Designing a minibinder for the aspartate carbamoyltransferase regulatory chain

The target is the regulatory chain of bacterial aspartate carbamoyltransferase, an enzyme of pyrimidine synthesis. The site combines an exposed strand edge, a neighbouring helix and the surrounding loops.

Target sequence: MKTYKVYAINDGTVIDHIPSTRALKVIEILGLENEGILTIGIGFSSQKMGKKDIVKIENKYLKKEETDKISLIAPGATINIIRNGKLKEKRKIELPEEYFNIVKCLNPNCITSKDDVPTRFKVVGISPLVLRCHYCERIVESGEIEII

Starting binder, 65 residues: QESDRLNVIRLSKPKATPSNGKVYENGIYFKVDGKEYAFVYKDGRWKLTTDPKIVEEWKKKQEQQ

A model of the two together, with the target as the first chain:
């Protein structure tokens, strides 16, 4: 496909199949604009989803914490790992069993709301995504999720 | 404003290069689905902003070829 010119890197990560309009939020939440060379593709044609965004980060590979954040912002995105000009790994972003210090607890009486305690949320439902706070057991549904 | 709708932007400190091949230094204005943004390079860092004052400032700079 002609939209794949964004994949032409020697080493790094290509985040593909980002839902259209969400690449900028991915960049902001992960601080990617401060990494090496960053290429942002917006509104590309996609057989899967009609329109998609793409983010390419040269010489950066994502940690679990970063892919967990992407799972909330850009569900269905794929990670492409490029080494020596070749695709070495391609995987779909998966929901983790637990979100650590990524999601705010909405309960103002939670210890994580009153003190400097990192949040922990277990995934207790999928489609729709439903989270439960580890500390106060408050349920947070997909429309209520706030990323720290 | 089709020239304001850029499909690809490459950020290579302190330069920003959109798909039309123009090279901008220290900042670039762009639109995504009707919303206006700027990347601004300052103190060794790019920052993404929607601050209307900053966005308008960079928009004017880009229109003044």
């Amino acid at each position: 496909m002609k939209t794949y010119k964004v994949y032409a890197i020697n080493d790094g990560t290509v985040i593909d199949h980002i839902p259209s309009t969400r690449a900028l939020k991915v960049i902001e939440i992960l601080g990617l604009e401060n990494e090496g060379i960053l290429t942002i593709g917006i509104g590309f044609s996609s057989q899967k989803m009609g329109k998609k965004d793409i983010v390419k980060i040269e010489n950066k590979y994502l940690k679990k914490e970063e892919t967990d954040k992407i799972s909330l912002i850009a569900p269905g995105a794929t990670i492409n790992i490029i080494r020596n000009g070749k695709l070495k790994e391609k995987r779909k972003i998966e929901l983790p069993e637990e979100y650590f210090n990524i999601v705010k607890c909405l309960n103002p009486n939670c210890i994580t709301s009153k003190d400097d305690v990192p949040t922990r949320f277990k995934v207790v439902g999928i489609s729709p995504l439903v989270l439960r706070c580890h500390y106060c057991e408050r349920i947070v549904e997909s429309g209520e999720i706030e990323i720290i | 404003q089709e020239s304001d709708r850029l499909n690809v932007i490459r950020l290579s400190k302190p330069k920003a290069t959109p798909s039309n091949g123009k090279v901008y230094e220290n900042g670039i204005y762009f639109k995504v689905d009707g919303k206006e943004y700027a990347f601004v390079y300052k103190d060794g860092r790019w920052k993404l902003t929607t601050d209307p004052k900053i966005v308008e400032e960079w928009k004017k700079k880009q229109e003044q070829q």

All structures here are computed, and every verdict on binding comes from a prediction about the interface, not a measurement.

At the start, binder N7, I9 and L11 form backbone hydrogen bonds with target I42, I40 and L38, pairing strand with strand. Binder F30, V32, Y37, F39 and L48 gather around L24 on the target helix. Each variant is made from, and compared with, the best design so far, called the baseline.

What happens with R10→K and L11→A in the binder's first strand, where R10 touches target I37 and forms a salt bridge with E58, and L11 rests against target L38? The variant ranks far worse, and no reliable bound arrangement emerges. Lysine keeps the charge while alanine removes most of a hydrophobic side chain, so lost packing is a plausible cause, though the effects are not separated.

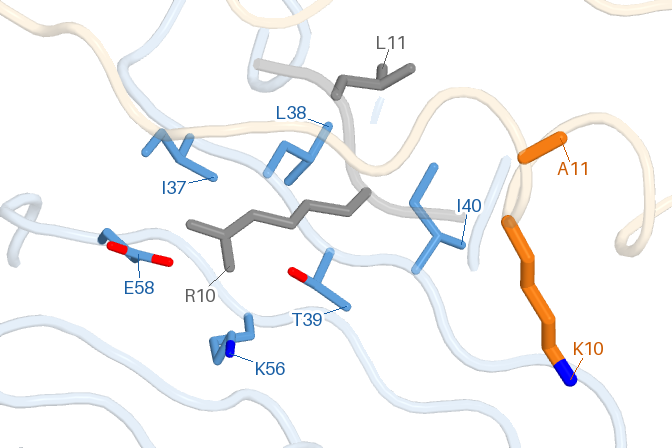
R10→K and L11→A overlaid on the earlier pose near target I37, L38 and E58, with old side chains gray, new ones orange and target residues blue. Only one of the repeated predictions is pictured each time, with dashes for its possible hydrogen bonds; the discussion ignores those that don't recur across predictions.

Does K31→R matter, at a fourth-strand position with no consistent target contact? Predicted binding is essentially unchanged, and the baseline stays. Arginine finds no lasting partner either, which probably explains the indifference, although binder L11 gains contact with target I40 and binder W46 loses its contacts with target E33 and N34.

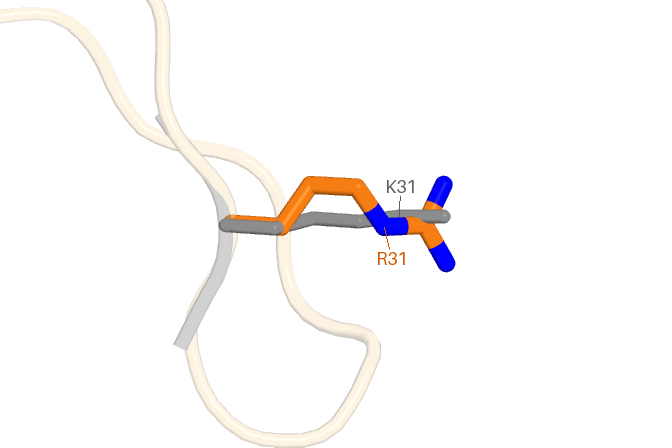
K31→R, with no target residue close enough to draw.

How does the binder respond to L11→K with K47→Y, replacing the leucine against target L38 and a sixth-strand lysine that grazes target E33? It ranks far lower and cannot be placed with confidence. A charge among hydrophobic side chains is likely costly, but the tyrosine may share responsibility.

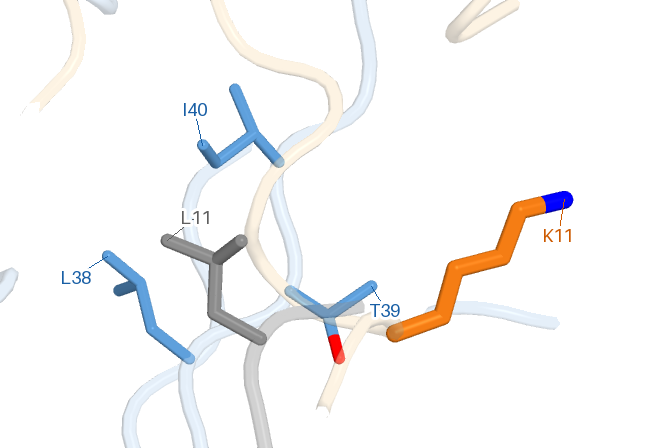
L11→K overlaid on the earlier pose beside target L38, T39 and I40.

What about L11→W alone, which offers target L38 a large aromatic neighbour in place of leucine? Predicted binding is greatly reduced. There is no dependable pose to inspect, but the rings may be too bulky for the space beside the paired strands.

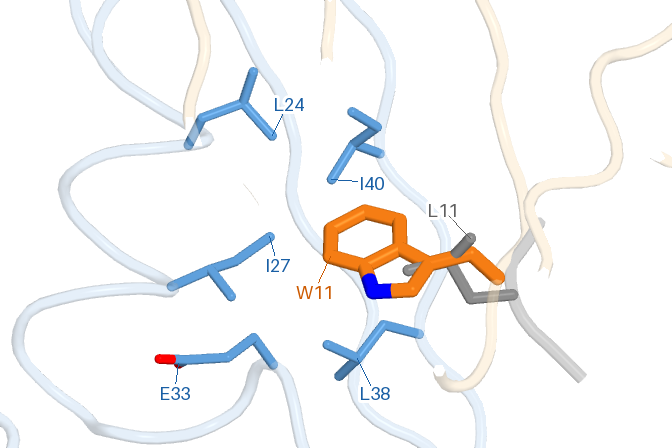
L11→W among target L24, I27, L38 and I40.

How does V8→I fare, lengthening a first-strand side chain that leans on target F44? It ranks about the same and is not kept. Isoleucine retains F44 and also reaches target V6 and Y7, while binder W46 trades target E33 and N34 for L32. Added contacts evidently need not bring a net gain.

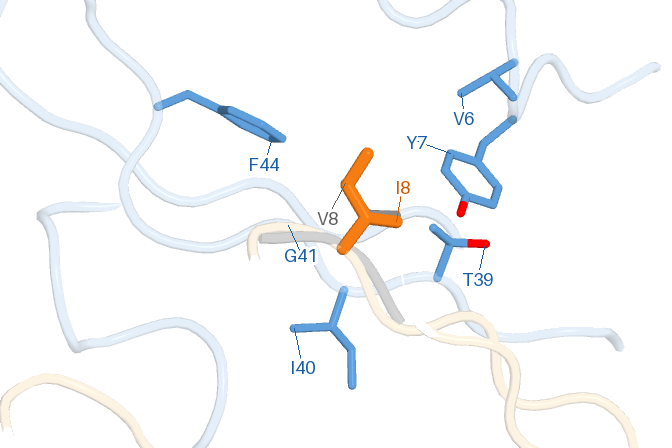
V8→I near target V6, Y7 and F44.

What follows from I9→N, at a first-strand residue whose backbone bonds to target I40? This is expected to be a much weaker binder, with no convincing placement on the target. Asparagine has the same backbone groups, but it is polar and less suited to strands, so it may undermine the structure that presents them.

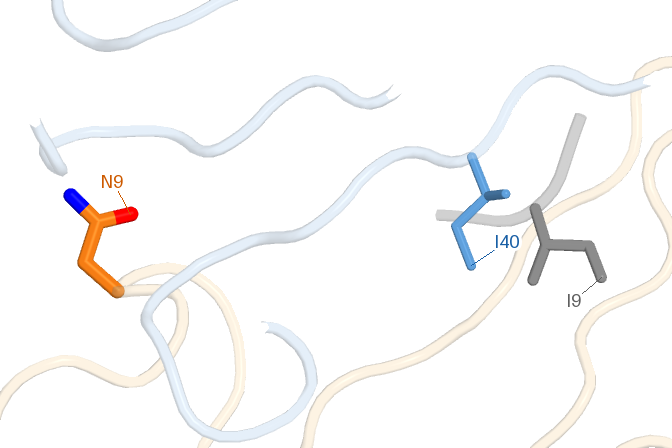
I9→N overlaid on the earlier pose beside target I40.

Where does L11→Y rank, exchanging the leucine at target L38 for a ring with a hydroxyl? Far below the baseline, and its position on the target is uncertain. As with tryptophan, a broad, flat side chain seems a poor stand-in for leucine's shape.

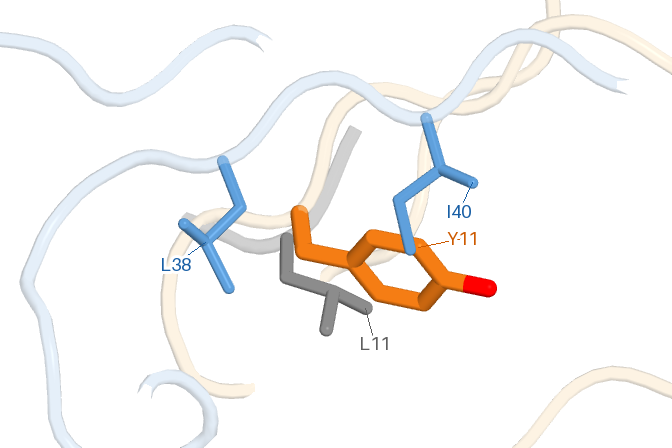
L11→Y beside target L38 and I40.

What does D33→E do, extending an acidic binder loop residue that only brushes target T21? The variant ranks better and becomes the baseline. The glutamate lightly touches target S20 and T21, and the pose shifts. Binder K13 gains a hydrogen bond to the backbone of target E33, binder R45 settles against that same residue, and binder W46 moves from target E33 and N34 to L32. The benefit may come from this resettling more than from the glutamate's own contacts.

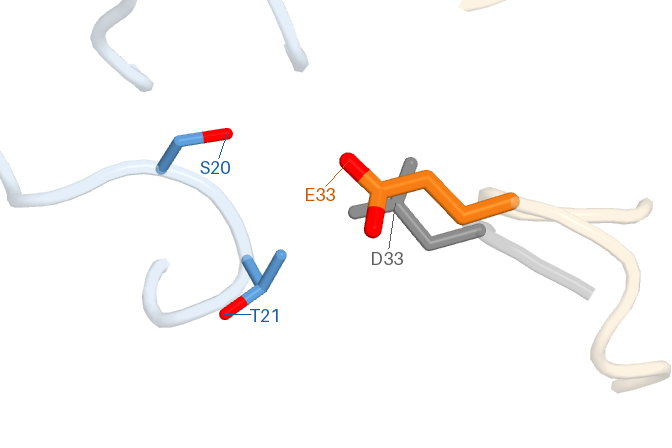
D33→E near target S20 and T21.

In the binder's fifth strand, F39 now touches target L24, I27, L32 and I40, so what comes of F39→I? Predicted binding is reduced. In a shifted pose, isoleucine reaches only target L24 and I42, and binder R10 and S12 no longer lie against target I37. The smaller side chain probably cannot span the patch between helix and strand as a ring does.

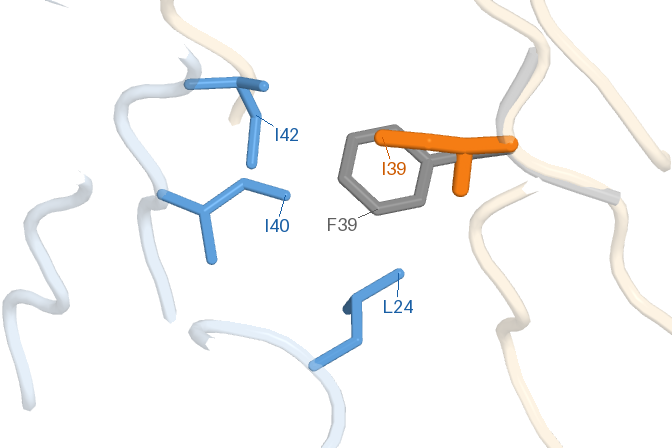
F39→I near target L24, I40 and I42, with the old binder overlaid on the new pose.

Does it matter if a methyl group moves, as in L11→I, where leucine currently bonds to the backbone of target L38 and touches I40? The variant ranks far worse. Isoleucine keeps the bond and contacts both residues, but the pose shifts, separating binder S12 from target I37 and costing binder K13 and R45 their contacts with target E33. Branching next to the backbone may alter how the strand sits.

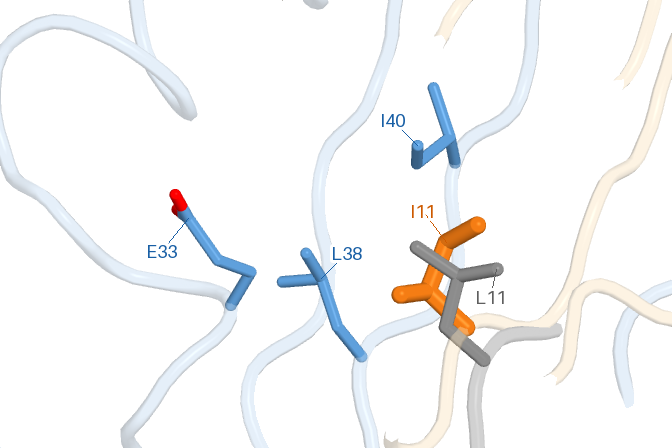
L11→I beside target E33, L38 and I40.

What is the effect of pairing L6→Y in a binder loop with P18→A in the second strand, when neither old residue holds a target contact? Predicted binding is improved, and both substitutions join the baseline. Neither new residue steadily engages the target, and binder K13 and W46 lose contacts with target E33 and L32, respectively. The contacts do not explain the gain, and neither substitution can be credited alone.

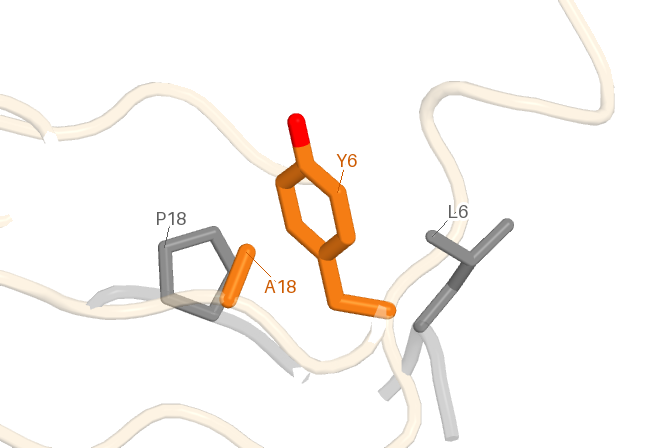
L6→Y and P18→A, with no target residue near enough to show.

How do L11→M and F39→I fare together, replacing the leucine on target L38 and I40 and the ring on target L24, I27, L32 and I40? The pair ranks far lower. Methionine keeps the backbone bond and the I40 contact, while isoleucine merely skims L24 and I40. Since F39→I was already unfavourable alone, the missing ring likely contributes, and methionine's share is unknown.

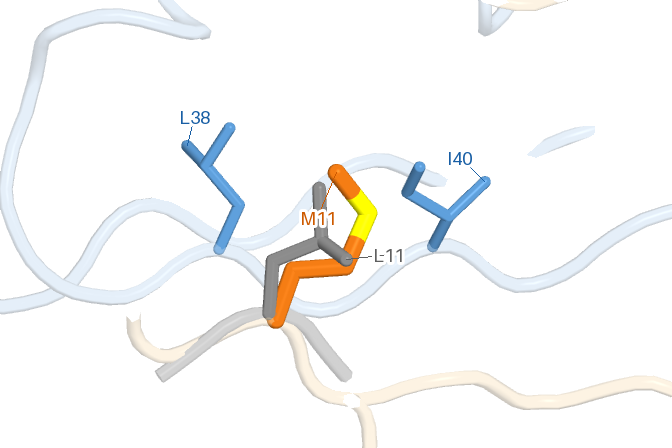
L11→M beside target L38 and I40.

What if L11→G removes the side chain lying against target L38 and I40 altogether? A much weaker binder is expected, and no trustworthy pose is found. Glycine offers no side-chain packing and probably loosens the strand as well.

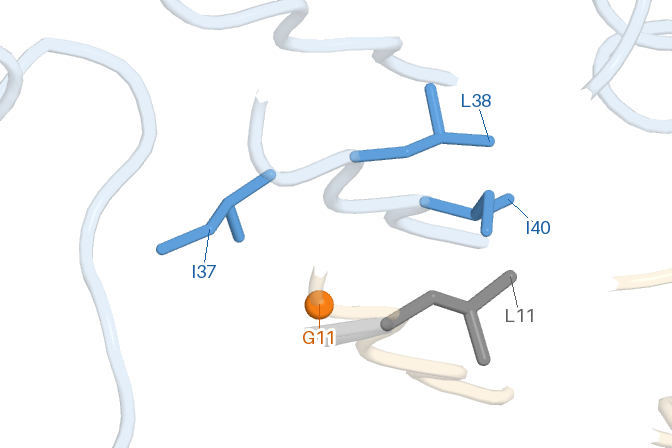
L11→G overlaid on the earlier pose near target I37, L38 and I40.

What does F39→Y bring, adding a hydroxyl to the ring that meets target L24, I27, L32 and I40? It ranks higher and is carried forward. Tyrosine keeps target L24 and I40 and reaches target E33 in place of I27 and L32. Elsewhere, binder Y6, K13 and F30 gain contacts with target F44, N34 and I42, while binder L11 and L48 let go of target I40 and E28. The ring plausibly preserves hydrophobic cover while its hydroxyl suits the patch's polar rim.

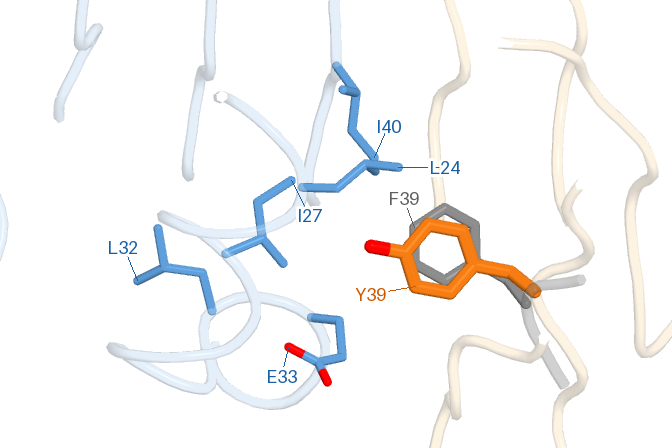
F39→Y among target L24, I27, L32, E33 and I40.

How does L11→V compare, shortening the side chain against target L38 while keeping it hydrophobic? Predicted binding falls sharply, leaving no clear bound arrangement. Valine favours strands, so the likelier problem is its reach and branching.

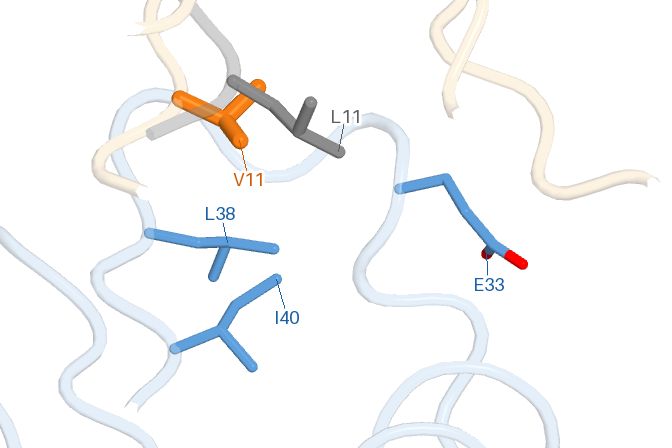
L11→V near target E33, L38 and I40.

What happens with W46→H in the sixth strand, where tryptophan lies against target E33 and makes a backbone hydrogen bond to target N34? The variant ranks much worse. Histidine only grazes target E33 and E35, binder V32 and E33 lose target T21, and binder Y39 loses target I40. Earlier variants lose those tryptophan contacts without penalty, so its bulk may matter more for supporting the surrounding interface.

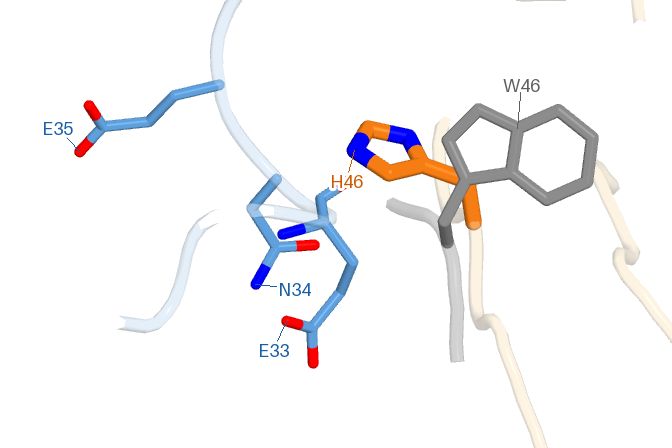
W46→H near target E33, N34 and E35.

Does V8→I behave differently on the present baseline, where valine still touches target F44? It again ranks about level, and valine stays. Isoleucine contacts only F44 this time, suggesting that either side chain does the same job.

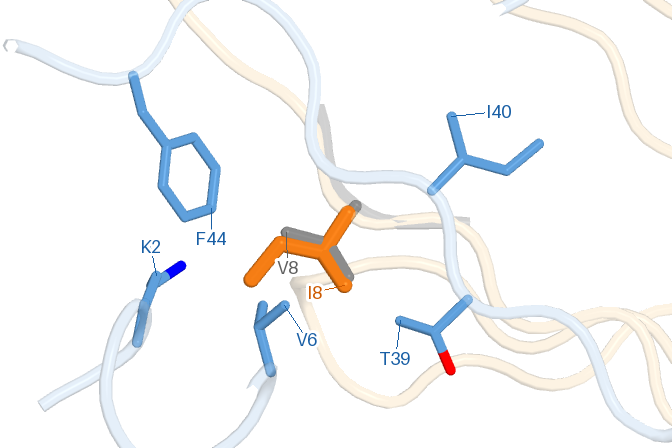
V8→I near target V6, I40 and F44.

The best design carries L6→Y, P18→A, D33→E and F39→Y. It ranks far better than the start and has a confidently predicted interface.

Final sequence: QESDRYNVIRLSKPKATASNGKVYENGIYFKVEGKEYAYVYKDGRWKLTTDPKIVEEWKKKQEQQ

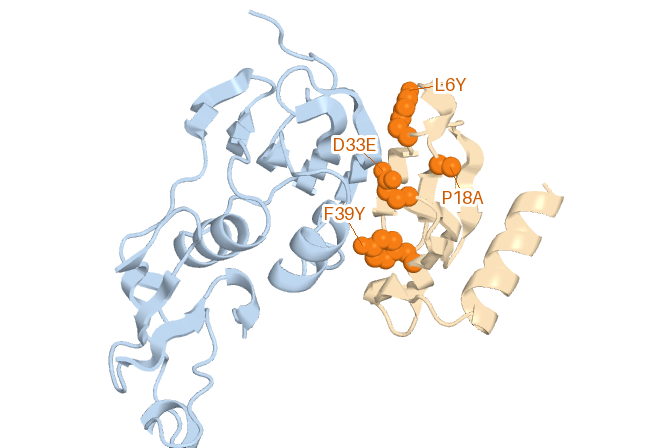
The whole final complex, with the target pale blue, the binder pale orange and the substituted side chains as orange spheres.

For this target, the predictions favour a binder strand that pairs through N7, I9 and L11 with target I42, I40 and L38, with binder R10 bridging to target E58. Binder position 11 calls for leucine, since every lone replacement tried, whether larger, smaller or differently branched, ranks far worse. Position 9 prefers isoleucine to asparagine, while position 8 accepts valine or isoleucine.

Beside that strand, the predictions favour hydrophobic cover for target L24, including an aromatic ring, preferably tyrosine, at binder position 39. Glutamate is preferred to aspartate at binder position 33, where in the final design it touches target T21 and forms a salt bridge with target K51. Binder Y6 and A18 are supported only as a pair. The changes to avoid are disturbing binder I9 or L11, trading the ring at 39 for isoleucine, and shrinking W46 to histidine.